The binder in this study covers a two-part surface on its target, the phage head completion-stabilization protein from Gammaproteobacteria. One part is a group of helices with mixed polar and hydrophobic side chains, and the other is an extended strand near the C-terminus.

Target sequence: MEFIGNKSDVYASELPATDNFPALKISEFQSLFHFLSNETEAGILQQAKVSRIKVHRELVDAIAQYESLAALSKDKFGDEESGTTLYTQAVFALTASELIGIRLSSDATAEAAERQEALSSKKYHCEVQYRQAVDLLLHGQETYCFEVV

The binder is an 89-residue minibinder, which initially has no reliably modelled position on the target.

Starting sequence: QSRHLRFADIIERLREAARRGEDSFELFVFLYSLNRFLDEAELSLEHLEALRDELRALVAAPSRNPALRRERRRALRKAERQIRRKRRQ

The predicted pose of the binder on its target:
């Protein structure tokens, strides 16, 4: 494990737990998406709140069949922790994608073409991560279809 | 939407992950899907042995992600069990 050693950059904000979903720590967003280190605590928090609403709407029918995210996780994934991992990834990957989108819109005329392409690619990867996490939570379905031949 | 991967693509994906020491969410999703595929597919002994070898290399790599470590180990154990079953046939 690598010690980062920069405590001034660690944000303390959280999105509180709801009835069916755990709290989300902004410090974890910083860890998962450290390439967005220039984003402010307030900006991340606001976008995470919006993203959380979207993810909750997508999960409402699936979670209604279970007493908790942990129960859904045990049923679909065989443990109580994978569901939290997927839920956290879904909210924060969507948050990252939207924050990149805002940056692309704000800086389009000033950016070198290569930097614009890199940001667009990163945004796409964040969107894929978000969709994969939601799809697993909703359906437990395979993201991949594997073939022997 | 599902991504279609042939067996050779599965092997290449595992090799690349092991080579890079990959510790990513994308690898977690891939392994989750591979574990379900191992539950349902009828694989030849040759295919199972190729998978086991690549999974052993992957499990040997460090990972800070407990969910990823678990999925790696589960896949390896499933491949090993199926190899034993096939050798008894």
């Amino acid at each position: 494990m690598e010690f980062i050693g920069n405590k001034s950059d660690v944000y303390a904000s959280e999105l509180p737990a709801t009835d069916n979903f755990p709290a989300l720590k902004i410090s974890e967003f910083q860890s998962l998406f450290h390439f967005l280190s220039n984003e402010t605590e307030a900006g991340i928090l606001q976008q995470a709140k919006v993203s959380r609403i979207k993810v909750h709407r997508e999960l409402v029918d699936a979670i209604a069949q279970y007493e908790s995210l942990a129960a859904l996780s045990k049923d679909k994934f065989g443990d109580e922790e994978s569901g939290t991992t997927l839920y956290t990834q879904a909210v924060f990957a969507l948050t990252a994608s939207e924050l990149i989108g805002i940056r692309l819109s704000s800086d389009a005329t000033a950016e070198a073409a290569e930097r614009q392409e890199a940001l667009s690619s990163k945004k796409y990867h964040c969107e894929v991560q978000y969709r994969q996490a939601v799809d697993l939570l909703l359906h437990g379905q395979e993201t991949y279809c594997f073939e022997v031949v | 939407q599902s991504r279609h991967l042939r067996f050779a693509d599965i092997i290449e994906r595992l090799r690349e992950a092991a080579r890079r020491g990959e510790d990513s969410f994308e690898l977690f999703v891939f392994l989750y899907s591979l574990n379900r595929f191992l539950d349902e597919a009828e694989l030849s002994l040759e295919h199972l042995e190729a998978l086991r070898d690549e999974l052993r290399a992957l499990v040997a790599a460090p990972s800070r992600n407990p969910a990823l470590r678990r999925e790696r180990r589960r896949a390896l154990r499933k491949a090993e069990r199926q190899i034993r079953r096939k050798r008894r046939q």

All structures and binding effects described here are computed, and none is measured. Each variant is built from the best design so far, called the working design, and compared with it.

## Variant 1: binder positions 5 and 67

This variant has phenylalanine in place of Leu5 and glutamine in place of Ala67. The predicted effect is beneficial, and it becomes the working design.

The binder now takes a definite pose. On its strand, Phe5 rests against target Tyr144 and Phe146 and forms backbone hydrogen bonds with target Cys145 and Glu147, as neighbouring strands do in a sheet. On helix 4, Gln67 lies against target Ser120, Ser121 and Tyr124, hydrogen-bonding to Ser121 and the Glu117 backbone. Either mutation, or both, could be responsible.

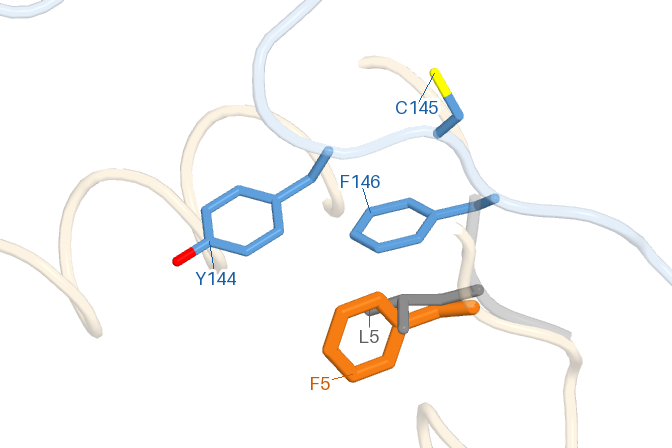
Phenylalanine (orange) in place of Leu5 (gray) near target Tyr144, Cys145 and Phe146 (blue), with the old binder laid onto the new pose. Only one of the repeated predictions is pictured each time, with dashes for its possible hydrogen bonds; a bond that most other predictions lack is treated as absent in the text.

## Variant 2: binder positions 5, 39 and 67

With leucine in place of Phe5, glutamate in place of Asp39 and alanine in place of Gln67, the binder is expected to associate less readily than the working design.

Both earlier mutations are reversed, and the pose becomes uncertain again. Asp39, on helix 2, has no lasting target contact, so the reversals are the likelier cause.

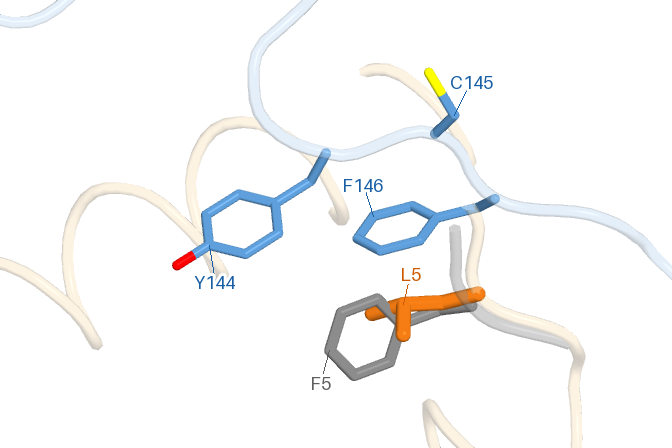
Leucine in place of Phe5, overlaid on the earlier pose beside target Tyr144, Cys145 and Phe146.

## Variant 3: binder positions 2, 6 and 67

Here lysine stands in place of Ser2, valine in place of Arg6 and isoleucine in place of Gln67. Predicted affinity is far lower.

No dependable pose emerges. In the working design, Ser2 hydrogen-bonds to the backbone of target Gln141 and Glu142, and Arg6 lies against target Val149. Isoleucine also lacks the amide that lets Gln67 form side-chain hydrogen bonds. With three contacts disturbed together, the blame cannot be divided.

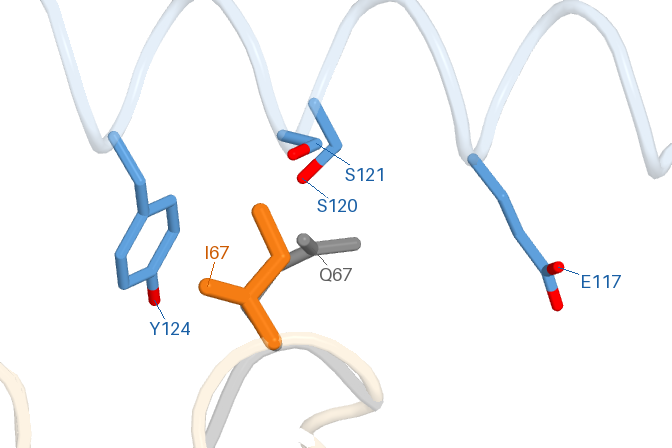
Isoleucine in place of Gln67, overlaid on the earlier pose beside target Glu117, Ser120, Ser121 and Tyr124.

## Variant 4: binder positions 1 and 26

The mutations are tyrosine in place of Gln1 and glutamine in place of Glu26. The computed verdict is strongly detrimental.

Gln1 only grazes the target, whereas Glu26, on helix 2, forms a salt bridge with target Arg131 and a hydrogen bond with target Tyr144. Glutamine keeps the size of glutamate but drops its charge. That may explain why the variant has no settled pose, although the new tyrosine could contribute.

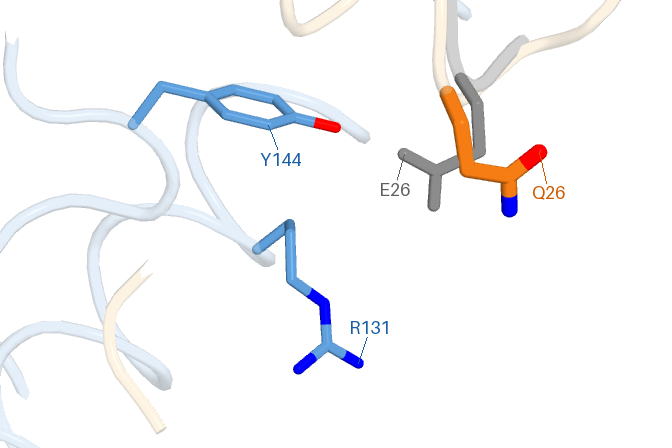
Glutamine in place of Glu26, with target Arg131 and Tyr144.

## Variant 5: binder position 70

With histidine in place of Arg70, the binder is predicted to associate about as readily as the working design.

Arg70, on helix 4, only brushes target Ser121, and histidine makes no persistent contact, so there seems little to lose. The working design keeps its arginine.

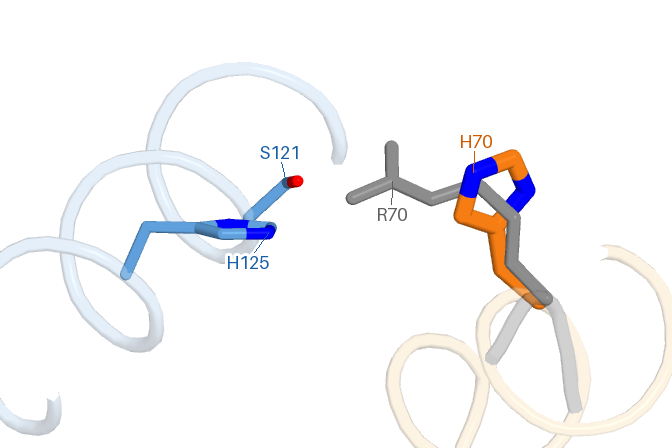
Histidine in place of Arg70, with target Ser121 and His125.

## Variant 6: binder positions 30 and 67

This variant carries glutamate in place of Phe30 and phenylalanine in place of Gln67. Its modelled affinity is much lower.

Phe30, on helix 2, sits against target Tyr144 and Phe146, where a charged group would probably be costly to bury. At binder position 67, an aromatic ring cannot reproduce the hydrogen bonds of glutamine. Either change could account for the loss of a clear pose.

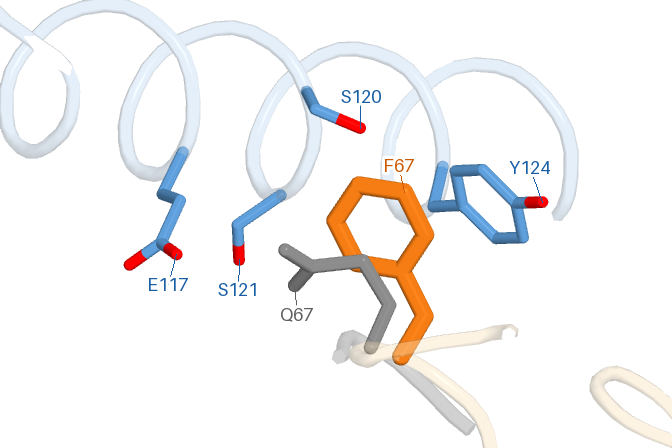
Phenylalanine in place of Gln67, overlaid on the earlier pose beside target Glu117, Ser120, Ser121 and Tyr124.

## Variant 7: binder position 26

The only mutation is serine in place of Glu26. It is predicted to be very harmful.

The binder can no longer be placed reliably, and this time one mutation is responsible. Serine is short and neutral, so it cannot keep the salt bridge to target Arg131. Glutamine in variant 4 also lacks the charge, which suggests that this pose depends on it.

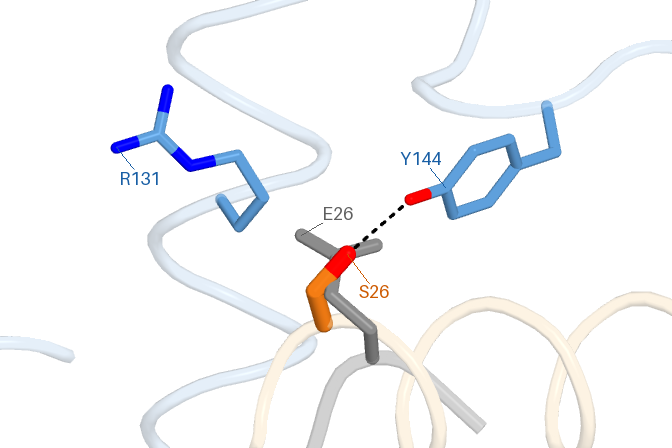
Serine in place of Glu26, with target Arg131 and Tyr144.

## Variant 8: binder positions 68, 71 and 75

Helix 4 receives tyrosine in place of Leu68, glutamine in place of Glu71 and leucine in place of Ala75. The variant is expected to associate more readily, and all three mutations carry forward.

Unlike the leucine before it, Tyr68 lightly touches target Leu32, Thr85 and Gln89. Binder position 71 loses a faint contact with target His125, and position 75 holds no steady contact either way. The whole pose also shifts: binder Phe25 leaves target Tyr124 and Glu127 for Leu86, Gln89 and Gln129, and binder Phe7 loses a backbone hydrogen bond with target Val149. The gain may owe more to this repositioning than to any single contact.

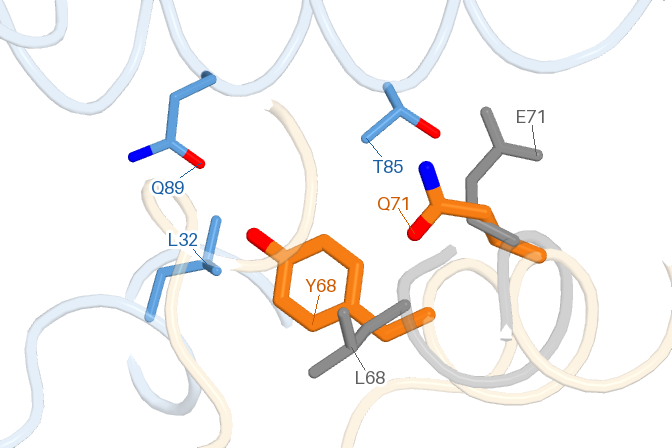
Tyrosine in place of Leu68 and glutamine in place of Glu71, with target Leu32, Thr85 and Gln89 and the old binder laid onto the new pose.

## Variant 9: binder position 40

With arginine in place of Glu40, predicted affinity is higher, and the mutation is kept.

Glu40, on helix 2, has no stable target contact, but arginine hydrogen-bonds to the backbone of target Phe146. Its longer side chain donates hydrogen bonds, which plausibly suits an exposed backbone carbonyl. Elsewhere, binder Gln67 and Tyr68 gain contacts with target Thr85, while binder Val29 loses its packing against target Leu136.

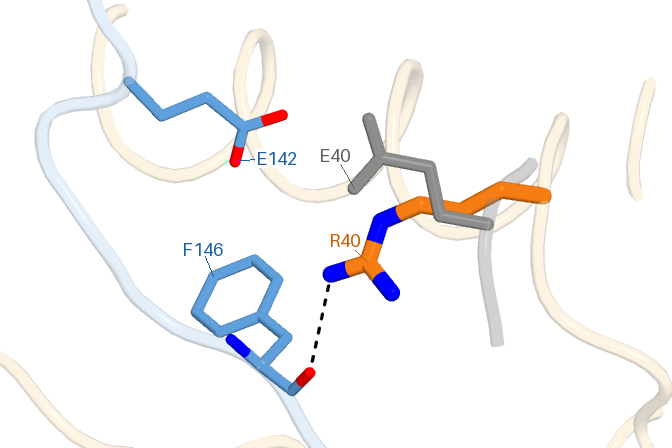
Arginine in place of Glu40, with target Glu142 and Phe146.

## Variant 10: binder positions 27 and 32

Helix 2 takes alanine in place of Leu27 and leucine in place of Tyr32. The computed benefit is large, and this becomes the working design.

Binder position 27 makes no steady target contact, and position 32 lies against target Phe77 both before and after. New hydrogen bonds join binder Asn35 to the target Phe77 backbone and binder Arg74 to target Ser82. Smaller side chains may let the helices settle more closely, but neither mutation is tested alone.

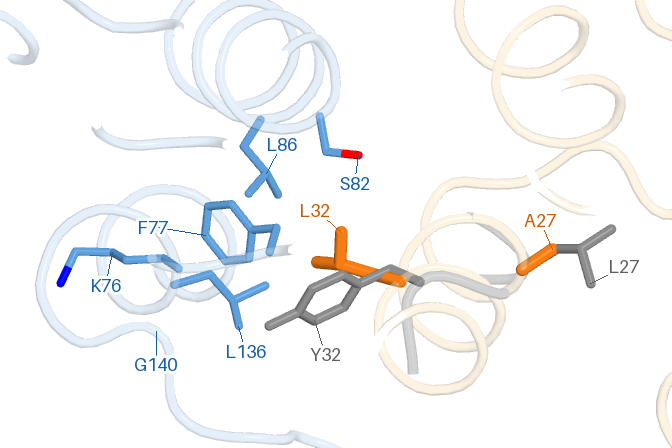
Leucine in place of Tyr32 and alanine in place of Leu27, with target residues including Phe77, Ser82 and Leu86.

## Variant 11: binder positions 29 and 32

With leucine in place of Val29 and valine in place of Leu32, the binder is predicted to associate about as readily as before. Neither mutation is kept.

Val32 still meets target Phe77. Leu29 skims a broader area than Val29, which presses against target Leu136, Thr143 and Tyr144. Binder Phe25 and Arg74 each lose a contact, yet these conservative hydrophobic swaps appear tolerable together.

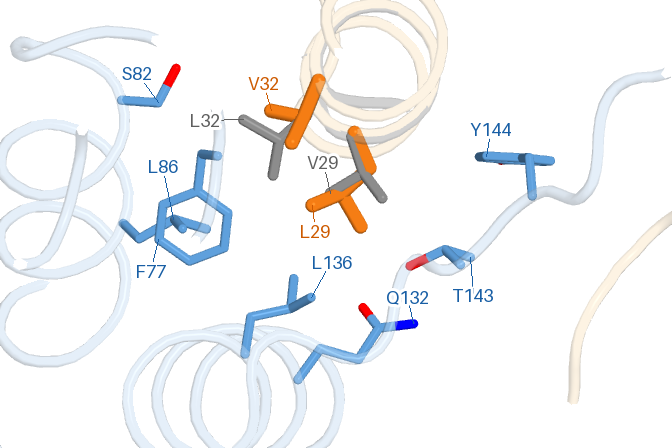
Leucine in place of Val29 and valine in place of Leu32, with target residues including Phe77, Leu136 and Tyr144.

## Variant 12: binder positions 5 and 37

This variant has tyrosine in place of Phe5 and glutamine in place of Phe37. Its computed affinity is lower than that of the working design.

Tyr5 keeps the strand pairing and its contact with target Tyr144, but loses Phe146. On helix 2, Phe37 covers target Phe146, Glu147 and Val148, whereas glutamine meets Tyr144 and Phe146 and hydrogen-bonds to the Tyr144 backbone. Binder Phe30 also loses target Phe146. Reduced aromatic packing around that ring probably outweighs the contacts gained.

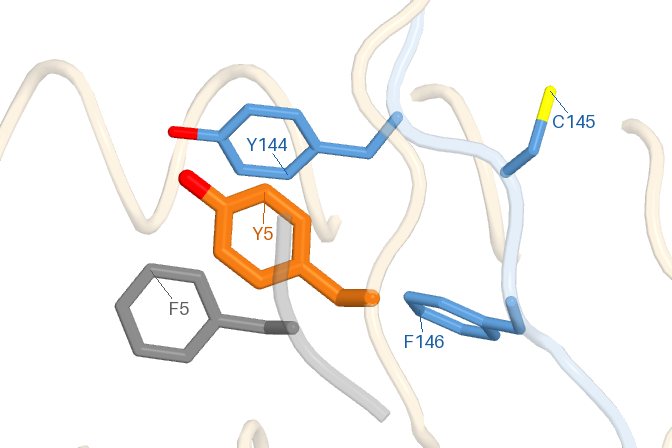
Tyrosine in place of Phe5, with target Tyr144, Cys145 and Phe146.

## Variant 13: binder positions 32, 37 and 68

The mutations are tyrosine in place of Leu32, isoleucine in place of Phe37 and histidine in place of Tyr68. The predicted effect is severely detrimental.

No trustworthy pose remains. The first mutation partly undoes variant 10, and the second removes a ring from the target strand. The third replaces a tyrosine that now rests on target Leu32 and Thr85 and hydrogen-bonds to Gln89. Any of them could contribute.

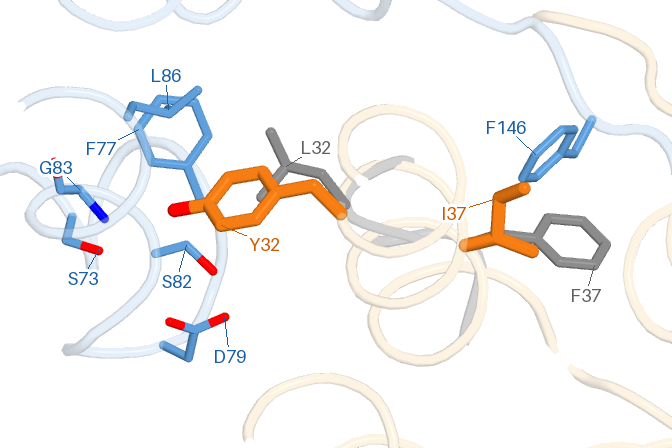
Tyrosine in place of Leu32 and isoleucine in place of Phe37, overlaid on the earlier pose with target residues including Phe77, Leu86 and Phe146.

## Variant 14: binder positions 41 and 67

With glutamine in place of Ala41 and alanine in place of Gln67, the binder is expected to associate about as readily as the working design, which stays unchanged.

Gln41, in a loop, makes fuller contact with target Val148. Ala67 gives up hydrogen bonds to target Glu28, Thr85 and Thr88, and binder Tyr68 loses packing too. Either those contacts add little in this pose, or gains elsewhere, such as binder Leu32 against target Leu86, compensate.

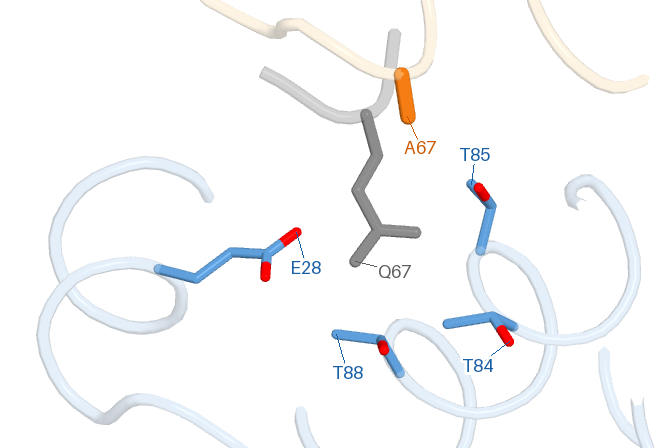
Alanine in place of Gln67, with target Glu28, Thr84, Thr85 and Thr88.

## Variant 15: binder positions 30 and 68

Here tyrosine stands in place of Phe30 and glutamine in place of Tyr68. Modelled affinity falls sharply.

Tyr30 still lies against target Tyr144 and Phe146, but Gln68 keeps none of the contacts with target Leu32, Thr85 and Gln89. Binder Gln67 also loses its bond to the target Thr85 backbone. This points toward position 68, though burying a new hydroxyl at position 30 could also be costly.

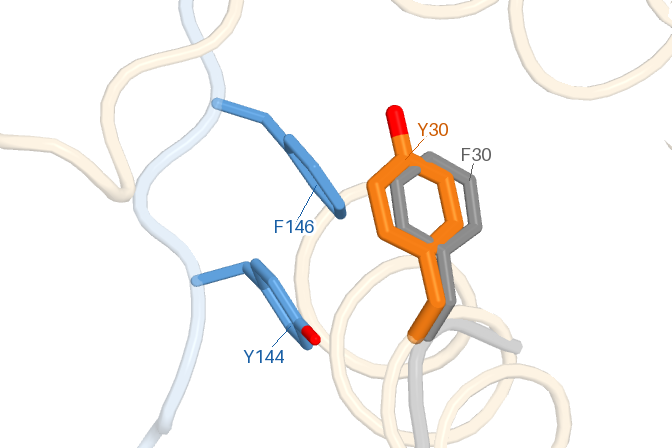
Tyrosine in place of Phe30, with target Tyr144 and Phe146.

## Variant 16: binder positions 32 and 68

This variant carries tyrosine in place of Leu32 and aspartate in place of Tyr68. The computed verdict is strongly unfavorable.

Binder position 32 moves from target Phe77 to His125 and Val128, and the short, charged Asp68 holds no steady contact. Binder Phe28, Asn35 and Phe37 also lose contacts. A new salt bridge from binder Arg36 to target Glu142 apparently cannot offset the disruption.

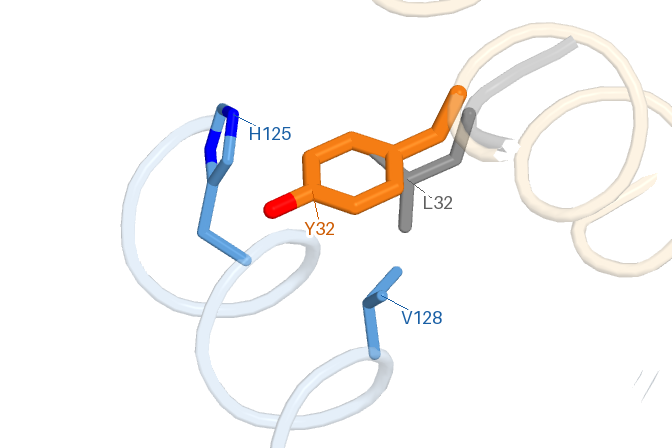
Tyrosine in place of Leu32 near target His125 and Val128, with the old binder laid onto the new pose.

## What the predictions favor

The best design is variant 10, which is predicted to bind far better than the start. Its mutated residues are Phe5, Ala27, Leu32, Arg40, Gln67, Tyr68, Gln71 and Leu75.

Final sequence: QSRHFRFADIIERLREAARRGEDSFEAFVFLLSLNRFLDRAELSLEHLEALRDELRALVAAPSRNPQYRRQRRRLLRKAERQIRRKRRQ

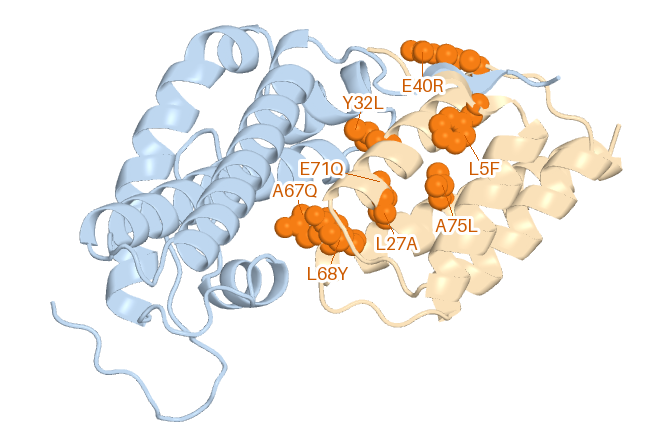
The final complex, with the target pale blue, the binder pale orange and side chains that differ from the start as orange spheres.

Along the target strand, the predictions favor backbone pairing with Cys145 and Glu147, and hydrophobic cover for Tyr144 and Phe146 from binder Phe5, Phe30 and Phe37. Arginine is preferred to glutamate at binder position 40, where it ends up in a salt bridge with target Glu142.

On the target helices, binder Phe25 and Phe28 cover target Leu86, while binder Arg70 and Arg74 meet the acidic patch of target Asp79 and Glu81. The favored designs have leucine or valine at binder position 32, against target Phe77, and a tyrosine at position 68 that both packs and hydrogen-bonds. Binder Gln67 appears replaceable in the final pose, at least alongside Gln41.

The predictions argue against removing the charge of binder Glu26, although it is tested only before the pose shifts. They also disfavor more polar residues at binder positions 5, 30 and 37, tyrosine at 32, and smaller polar residues at 68, with the caution that these lessons all come from mutations made in combination.